The target is a DUF126 domain-containing protein from Clostridia.

Target sequence: MKIIQGKPVVPGESRGRALVSRVPLSFWGGVDPHTGEVIDVHHDLSGQVITRKALLIPSGRGSCSGSGIMLEMIRQKTCPNILISIEAEPIISLGSVLGYELYKRGVPILTITKEEYESIPDGALITVKEDGRITVE

Starting binder, an 86-residue minibinder: DEEEVEFLREVIEALSRLIAKFRKALKEAKETGDDELLKFLSEQRKYMIEFIRFLQRKIKKLAGKYMSKKDAREMQRTLRRALRML

Computed backbone of the complex, before any changes:
Amino acid sequence: MKIIQGKPVVPGESRGRALVSRVPLSFWGGVDPHTGEVIDVHHDLSGQVITRKALLIPSGRGSCSGSGIMLEMIRQKTCPNILISIEAEPIISLGSVLGYELYKRGVPILTITKEEYESIPDGALITVKEDGRITVE
Amino acid sequence: DEEEVEFLREVIEALSRLIAKFRKALKEAKETGDDELLKFLSEQRKYMIEFIRFLQRKIKKLAGKYMSKKDAREMQRTLRRALRML
Repeated sequence: MKIIQGKPVVPGESRGRALVSRVPLSFWGGVDPHTGEVIDVHHDLSGQVITRKALLIPSGRGSCSGSGIMLEMIRQKTCPNILISIEAEPIISLGSVLGYELYKRGVPILTITKEEYESIPDGALITVKEDGRITVE
Repeated sequence: DEEEVEFLREVIEALSRLIAKFRKALKEAKETGDDELLKFLSEQRKYMIEFIRFLQRKIKKLAGKYMSKKDAREMQRTLRRALRML
């Protein structure tokens, strides 16, 4: 069991199995909001479903349309349970904040260091707390 | 489609509340001199502007198909007001 103190970008509590990528993900064009599937055929998570996972991506990529995709995933209940990255992603964060505003549910979003990111094994059970505490089991 | 139009209405309606929270946070960050928070809020402002422009493009594509041109103009007016508030 490992404890990491993350920086909350969008605070919240949740848990999920780590789905770890080494490649930035664009929600616009890279994720189907109705299925939760990564549809970018060149992405290392291609074909995987991010719904209810603790999704680890190093950063986001792409345009402001990604905010709309995140918000739609929250509305459709296909979103991940947690998003963890190395760099804060204002586009995806806006989508989660809007989800909390509109539907009273969203996706907790945290940043951690590159070293901490690389220490999290794929499939580990991730639990996050409001203050940014991350438990890796 | 019709669900996409309802989604747009919901988002536009919530934008004034979100912008008000953003403006309050920005004022407090300036008063305390929190440079890290100011930098984060500057990036958030940038992406809120880009998101509003995305919504404007969506409304333009839907006008005359799934929403009336009158409704589209009202939504565009609301979004222009939101941009002025940012």

All structures and binding outcomes below were predicted by a model, and none was measured in an experiment.

## Trial 1: F7D/A14M

Changing two residues in the binder's first helix, F7D/A14M, weakened predicted binding. The model could not place either the starting design or this variant reliably on the target, so no contact explained the result. Trading an aromatic ring for a short, charged side chain may have removed useful nonpolar surface, but the larger Met14 could also have been responsible.

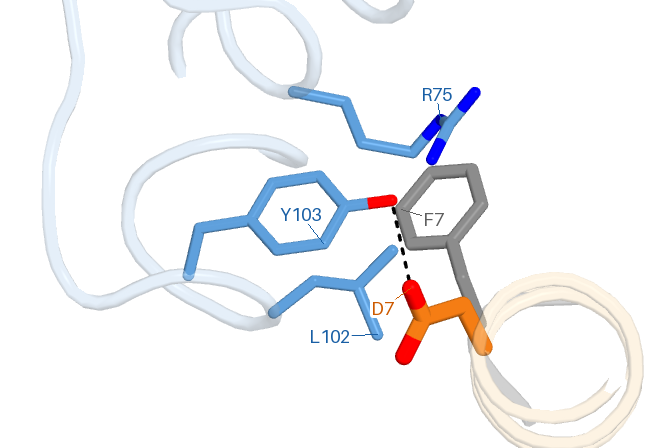
F7D near target Arg75, Leu102 and Tyr103, with the old binder laid onto the new pose, the old side chain gray, the new one orange and target residues blue. Here and below, any dashes link polar atoms that lie close in one sampled model; the text follows the consensus of the predictions, so the two can differ.

## Trial 2: E10D/E50D

With E10D/E50D, predicted binding stayed about the same. Each change shortened an acidic side chain by one carbon while keeping its charge, one in the first helix and one in the second. The binder's placement remained uncertain, and the starting design was retained.

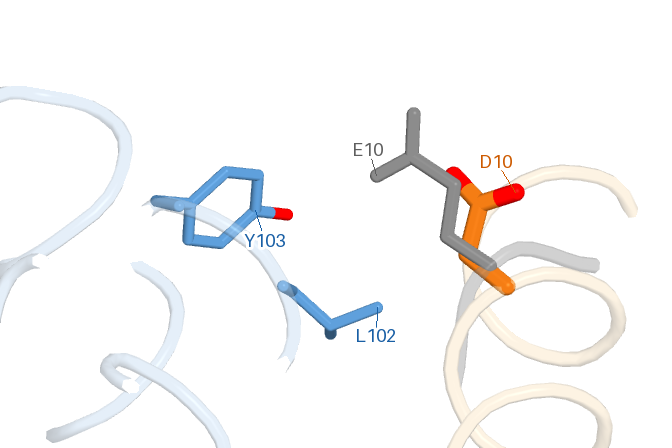
E10D beside target Leu102 and Tyr103.

## Trial 3: A14Q/Q44A

The A14Q/Q44A variant was less likely to bind, by the model. It added a polar amide to the first helix and removed one from the second. Both larger replacements for Ala14 had now appeared in weaker designs, which might suggest limited room there, although each had a companion change and neither gave dependable contacts.

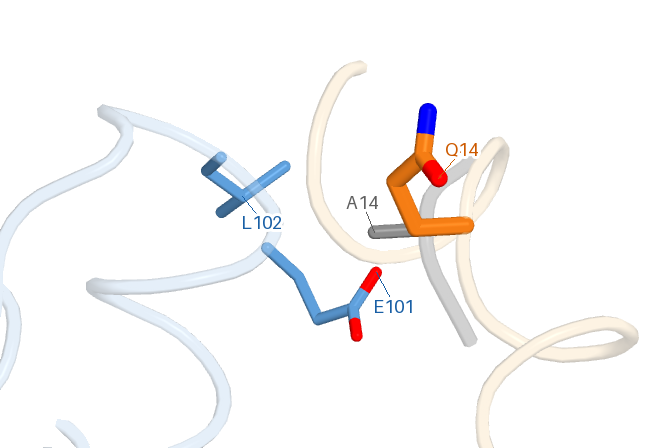
A14Q with target Glu101 and Leu102.

## Trial 4: V11K/R57E

V11K/R57E lowered predicted binding. It put a charge in place of a small hydrophobic residue in the first helix and reversed a charge in the second. Lysine is costly to bury, but without a settled pose the loss could not be traced to either change.

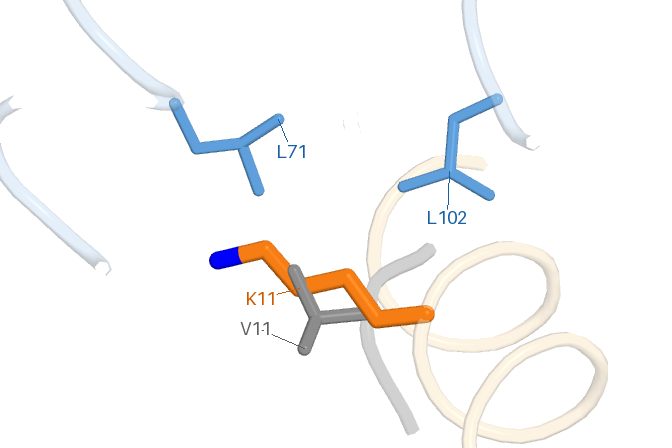
V11K alongside target Leu71 and Leu102.

## Trial 5: Y47Q/E50K

Y47Q/E50K made no appreciable difference to predicted binding. In the second helix, an aromatic ring became a slimmer amide and an acid became a base. The model still found no convincing placement, and the starting design remained the best design so far.

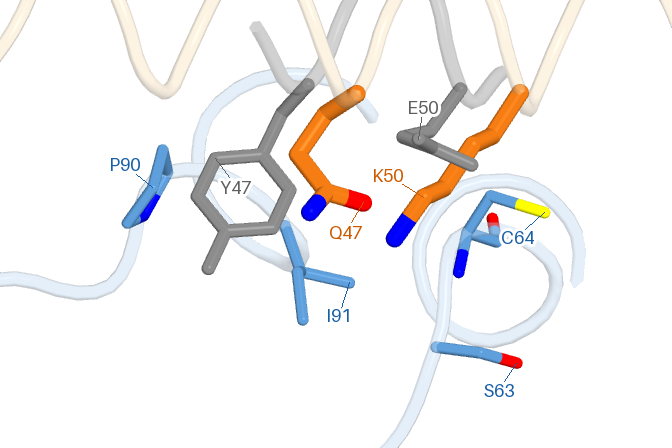
Y47Q and E50K with target Ser63, Cys64, Pro90 and Ile91.

## Trial 6: L18V/E43L

L18V/E43L made the binder more likely to bind, by the model, and both changes were carried forward. For the first time there was a well-defined pose. Val18, in the binder's first helix, rested against target Val97 and Leu98, while Leu43, in the second, grazed target Pro90.

The shorter valine may have let its helix settle against the target, and leucine probably suited the nonpolar proline ring better than glutamate had. The trial did not separate these effects.

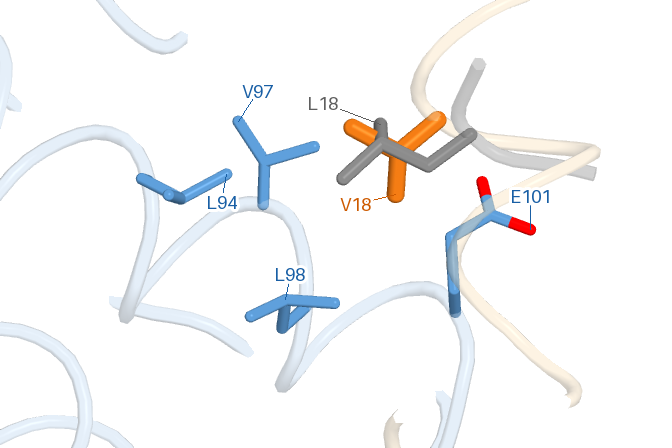
L18V among target Leu94, Val97, Leu98 and Glu101.

## Trial 7: F7M/V11A

Predicted binding was much weaker with F7M/V11A. In the best design so far, binder Phe7 lay against target Leu71, and Val11, one helical turn along, lightly contacted target Leu71, Leu98 and Leu102. The variant had no reliable pose. Both replacements were nonpolar, so hydrophobic character alone was apparently insufficient, and the ring's shape, the valine's bulk or both may have mattered.

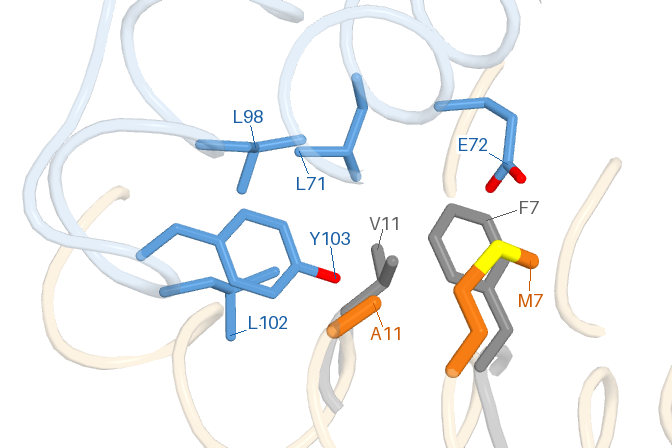
F7M and V11A with target Leu71, Glu72, Leu98, Leu102 and Tyr103.

## Trial 8: K21P/Y47F

The model judged K21P/Y47F less likely to bind. Binder Lys21 had formed a salt bridge with target Glu101, and Tyr47 had leaned on target Pro90 and Ile91. After the changes, the placement became uncertain. Proline cannot form that salt bridge and also disrupts helical hydrogen bonding, making it the likelier cause, though the loss of the tyrosine hydroxyl was not tested separately.

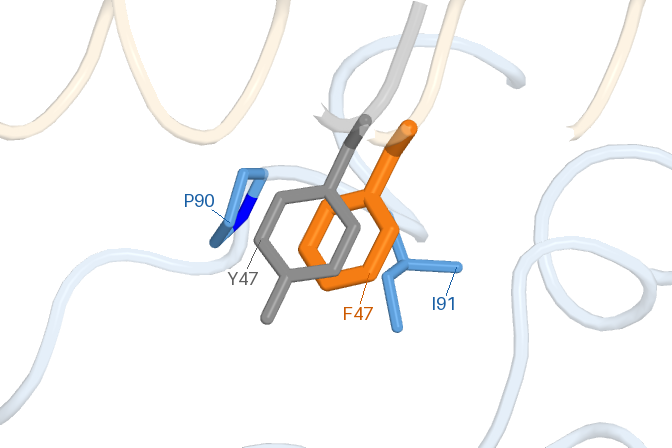
Y47F next to target Pro90 and Ile91.

## Trial 9: F40L/F51R

F40L/F51R brought a large drop in predicted binding. Both phenylalanines belonged to the binder's second helix, where Phe40 had covered target Val9 and Ala88, and Phe51 had nestled among target Cys64, Ser67, Leu94 and Leu98. Without them the model could no longer position the binder with confidence. Leucine offered less surface at one site and arginine brought a charge to a largely nonpolar patch at the other, so either could have hurt.

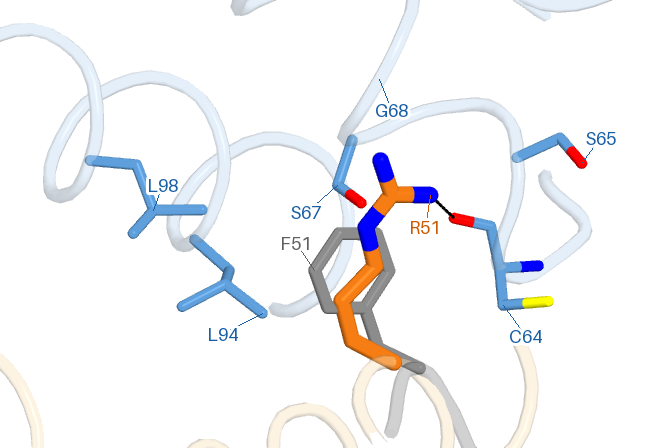
F51R with target Cys64, Ser65, Ser67, Gly68, Leu94 and Leu98.

## Trial 10: Q44F/Y47Q

With Q44F/Y47Q, predicted binding became much stronger, and this variant became the best design so far. In the binder's second helix, Gln44 had contacted only target Pro90, whereas Phe44 also reached Ser93 and Leu94. Gln47 kept the tyrosine's contacts with target Pro90 and Ile91, added Cys64 and Leu94, and made hydrogen bonds to Ser67 and the backbone of Cys64.

The pair seemed to match each side chain to its surroundings, with a ring over nonpolar surface and an amide beside polar partners. Y47Q had brought no gain alongside E50K in trial 5, so any benefit from it probably depended on Phe44 or on the pose established in trial 6.

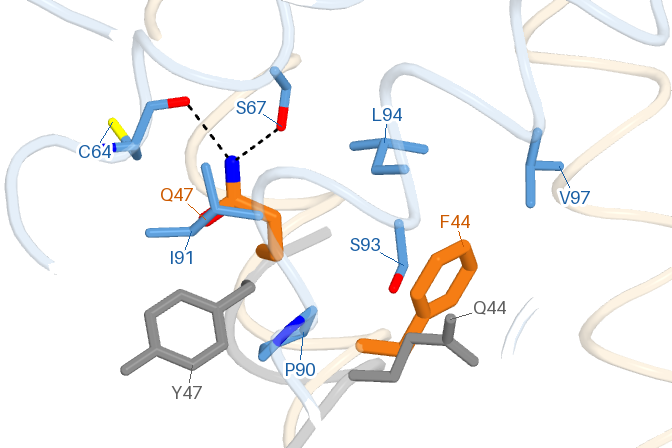
Y47Q and Q44F with target Cys64, Ser67, Pro90, Ile91, Ser93, Leu94 and Val97.

## Trial 11: E10D/E50R

E10D/E50R left the design about as likely to bind, by the model, and was not kept. Binder Asp10 brushed target Leu102 just as Glu10 had, and Arg50 replaced Glu50 against target Cys64. Neither position made a salt bridge with the target, which may explain why even a charge reversal was tolerated.

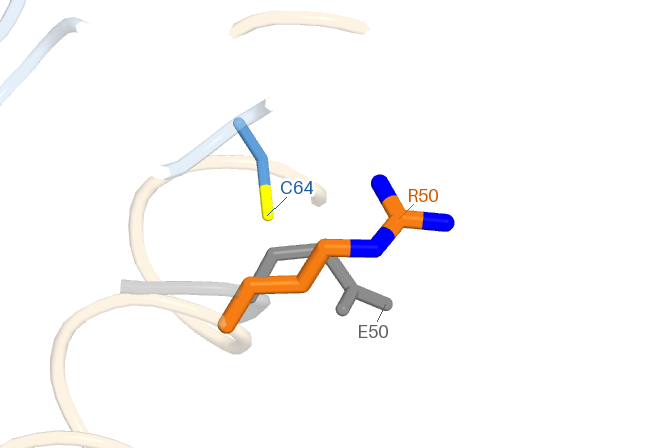
E50R beside target Cys64.

## Trial 12: E36Q/E50V

Predicted binding was essentially unchanged by E36Q/E50V, so the pair was set aside. In the binder's second helix, the salt bridge from Glu36 to target Lys7 became a hydrogen bond from Gln36, while Val50 maintained the contact with target Cys64. A neutral polar partner appeared adequate for the lysine, and position 50 again accepted a very different side chain.

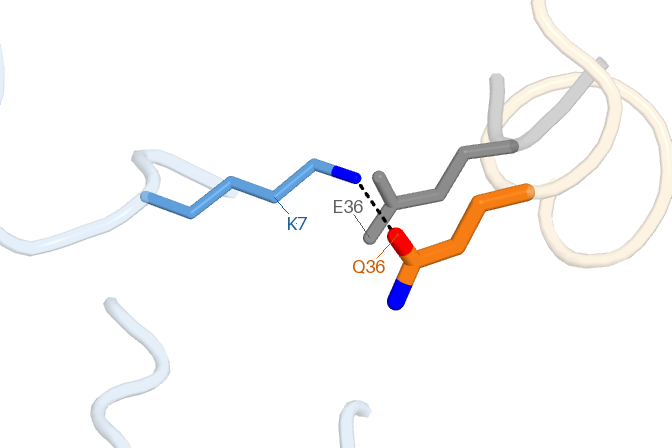
E36Q with target Lys7.

## Trial 13: V11M/L43E

The V11M/L43E variant was far less likely to bind, by the model. Binder Met11 pressed more fully on target Leu71, Leu98 and Leu102 than valine had, and Glu43 still met target Pro90. Elsewhere, binder Arg17 gained a hydrogen bond to the backbone of target Glu101, while Phe7 lost contact with target Arg75.

Restoring glutamate undid half of trial 6, and a charge against the proline ring was a plausible liability. The longer methionine may also have displaced the first helix.

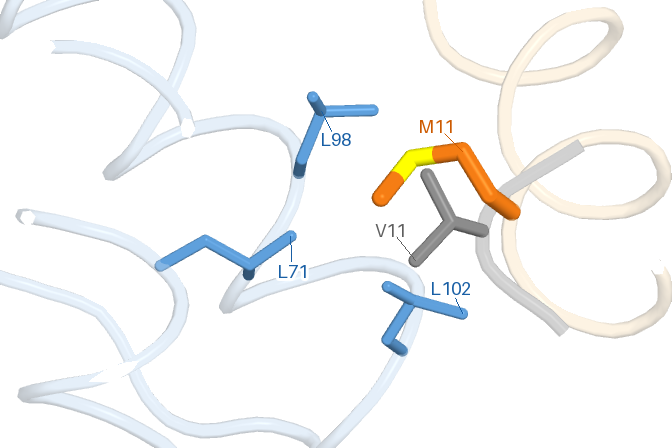
V11M among target Leu71, Leu98 and Leu102.

## Trial 14: E50R/L62E

E50R/L62E strengthened predicted binding, and both changes in the second helix were adopted. Binder Arg50 lay against target Cys64 as glutamate had, position 62 made no consistent target contact in either form, and Val18 lost its contact with target Leu98. These contacts did not explain the gain. Since E50R had brought no improvement with E10D in trial 11, Glu62 may have helped indirectly, but it was never tested alone.

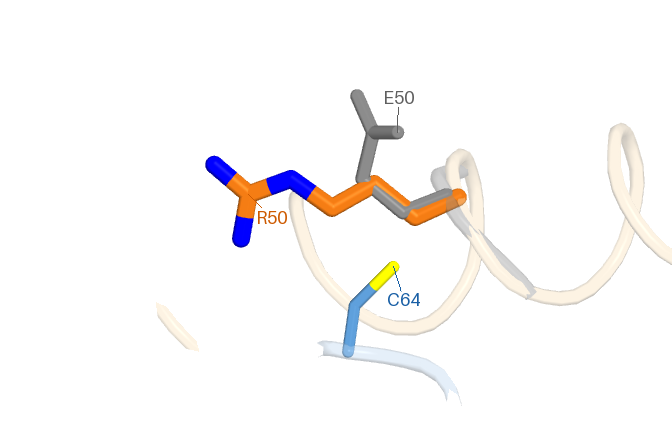
E50R next to target Cys64.

## Trial 15: E10V/V18M

Predicted binding fell sharply with E10V/V18M. Binder Val10 made fuller contact with target Leu102, and Met18 reached target Leu94, Val97 and Leu98, where Val18 had met Val97 and Glu101. However, binder Val11 lost target Leu71, Leu15 lost target Leu98, and the salt bridge to target Arg75 passed from binder Glu4 to Glu3.

The pattern suggested that the first helix had shifted. A long residue at position 18 could have pushed it aside, consistent with the earlier gain when leucine gave way to valine, although Val10 could not be excluded.

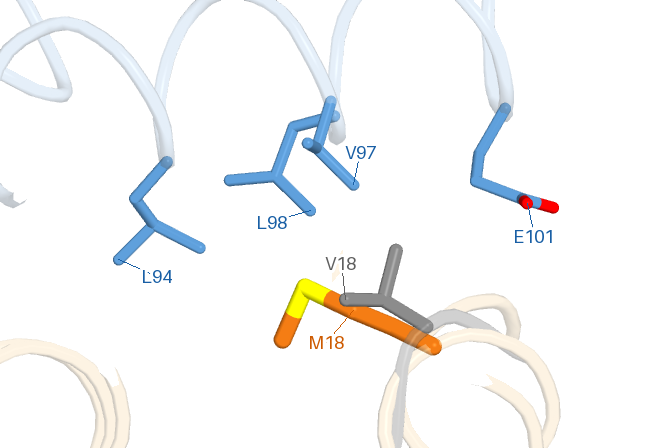
V18M among target Leu94, Val97, Leu98 and Glu101.

## Trial 16: K21R/M85T

K21R/M85T had little effect on predicted binding and was not carried forward. Binder Arg21 preserved the salt bridge to target Glu101, suggesting that either basic residue could serve. Position 85, in the third helix, had no lasting target contact before or after. Binder Val18 regained target Leu98 without an evident benefit.

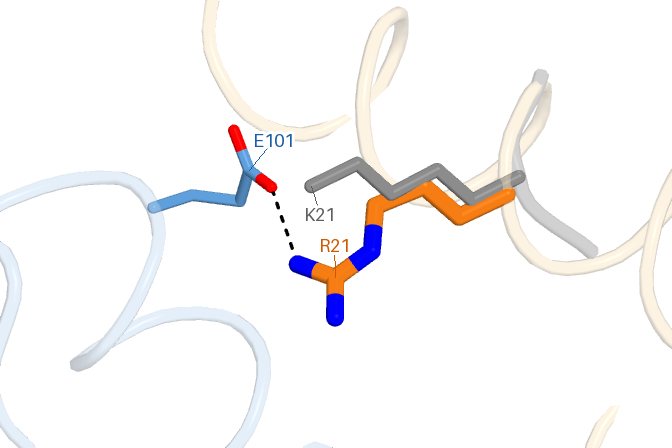
K21R with target Glu101.

## Trial 17: F54Y/K60R

By the model, F54Y/K60R was about as likely to bind as the best design so far, which was retained. Both changes in the second helix were conservative, adding a hydroxyl to a ring and exchanging one base for another. Neither position engaged the target consistently in either design.

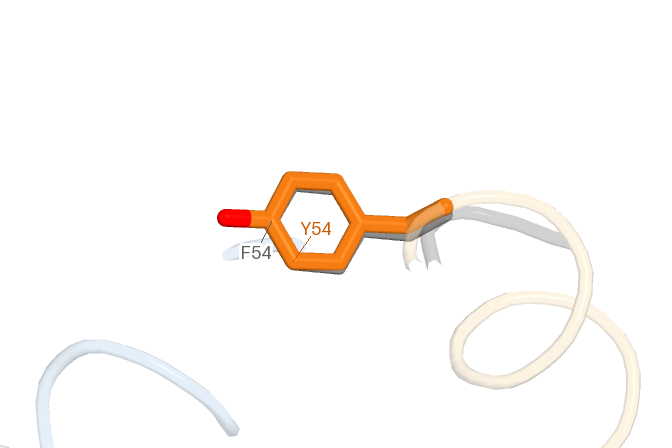
F54Y, with no target residue close enough to be drawn.

## The final design

The best design overall came from trial 14 and carried L18V/E43L/Q44F/Y47Q/E50R/L62E. Its predicted binding was much stronger than that of the starting design, and its interface was modelled with confidence.

Final sequence: DEEEVEFLREVIEALSRVIAKFRKALKEAKETGDDELLKFLSLFRKQMIRFIRFLQRKIKKEAGKYMSKKDAREMQRTLRRALRML

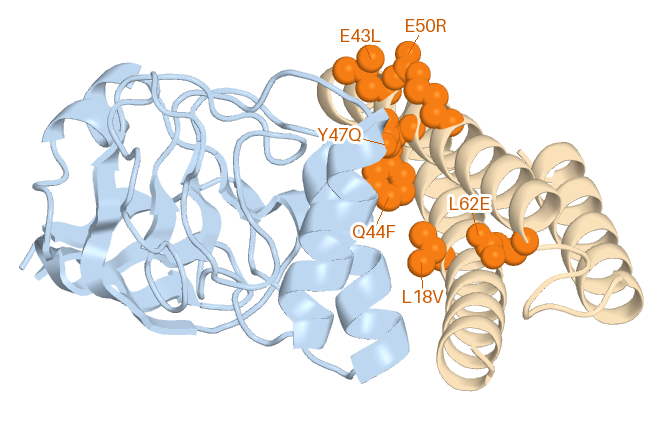
The whole final complex, with the target pale blue, the binder pale orange and side chains that differ from the start shown as orange spheres.

## What the target wants

The predictions favored two binder helices covering the target's nonpolar surface, with polar contacts around it. Because changes came in pairs, individual preferences remained inferences.

On the first helix, the favored arrangement was aromatic Phe7 and compact Val11 against target Leu71, small Ala14 against Leu102, Leu15 against Leu98, and short Val18 against Val97. Binder Glu4 paired with target Arg75, while Arg17 and either lysine or arginine at position 21 paired with target Glu101.

On the second helix, the predictions favored Phe40, Leu43 and Phe44 around target Pro90, with Phe44, Met48 and Phe51 covering target Leu94. Gln47 supplied hydrogen bonds to target Ser67 and the Cys64 backbone. Glutamate or glutamine at position 36 suited target Lys7, and position 50 tolerated varied side chains.

The changes to avoid, on these predictions, were charges at binder positions 7, 11, 43 and 51, replacement of Phe7, Phe40 or Phe51, and proline at position 21. Methionine at 11 or 18 added local contact, yet each appeared in a design with much weaker predicted binding, suggesting that the fit of the whole helix mattered more than extra contact at one position.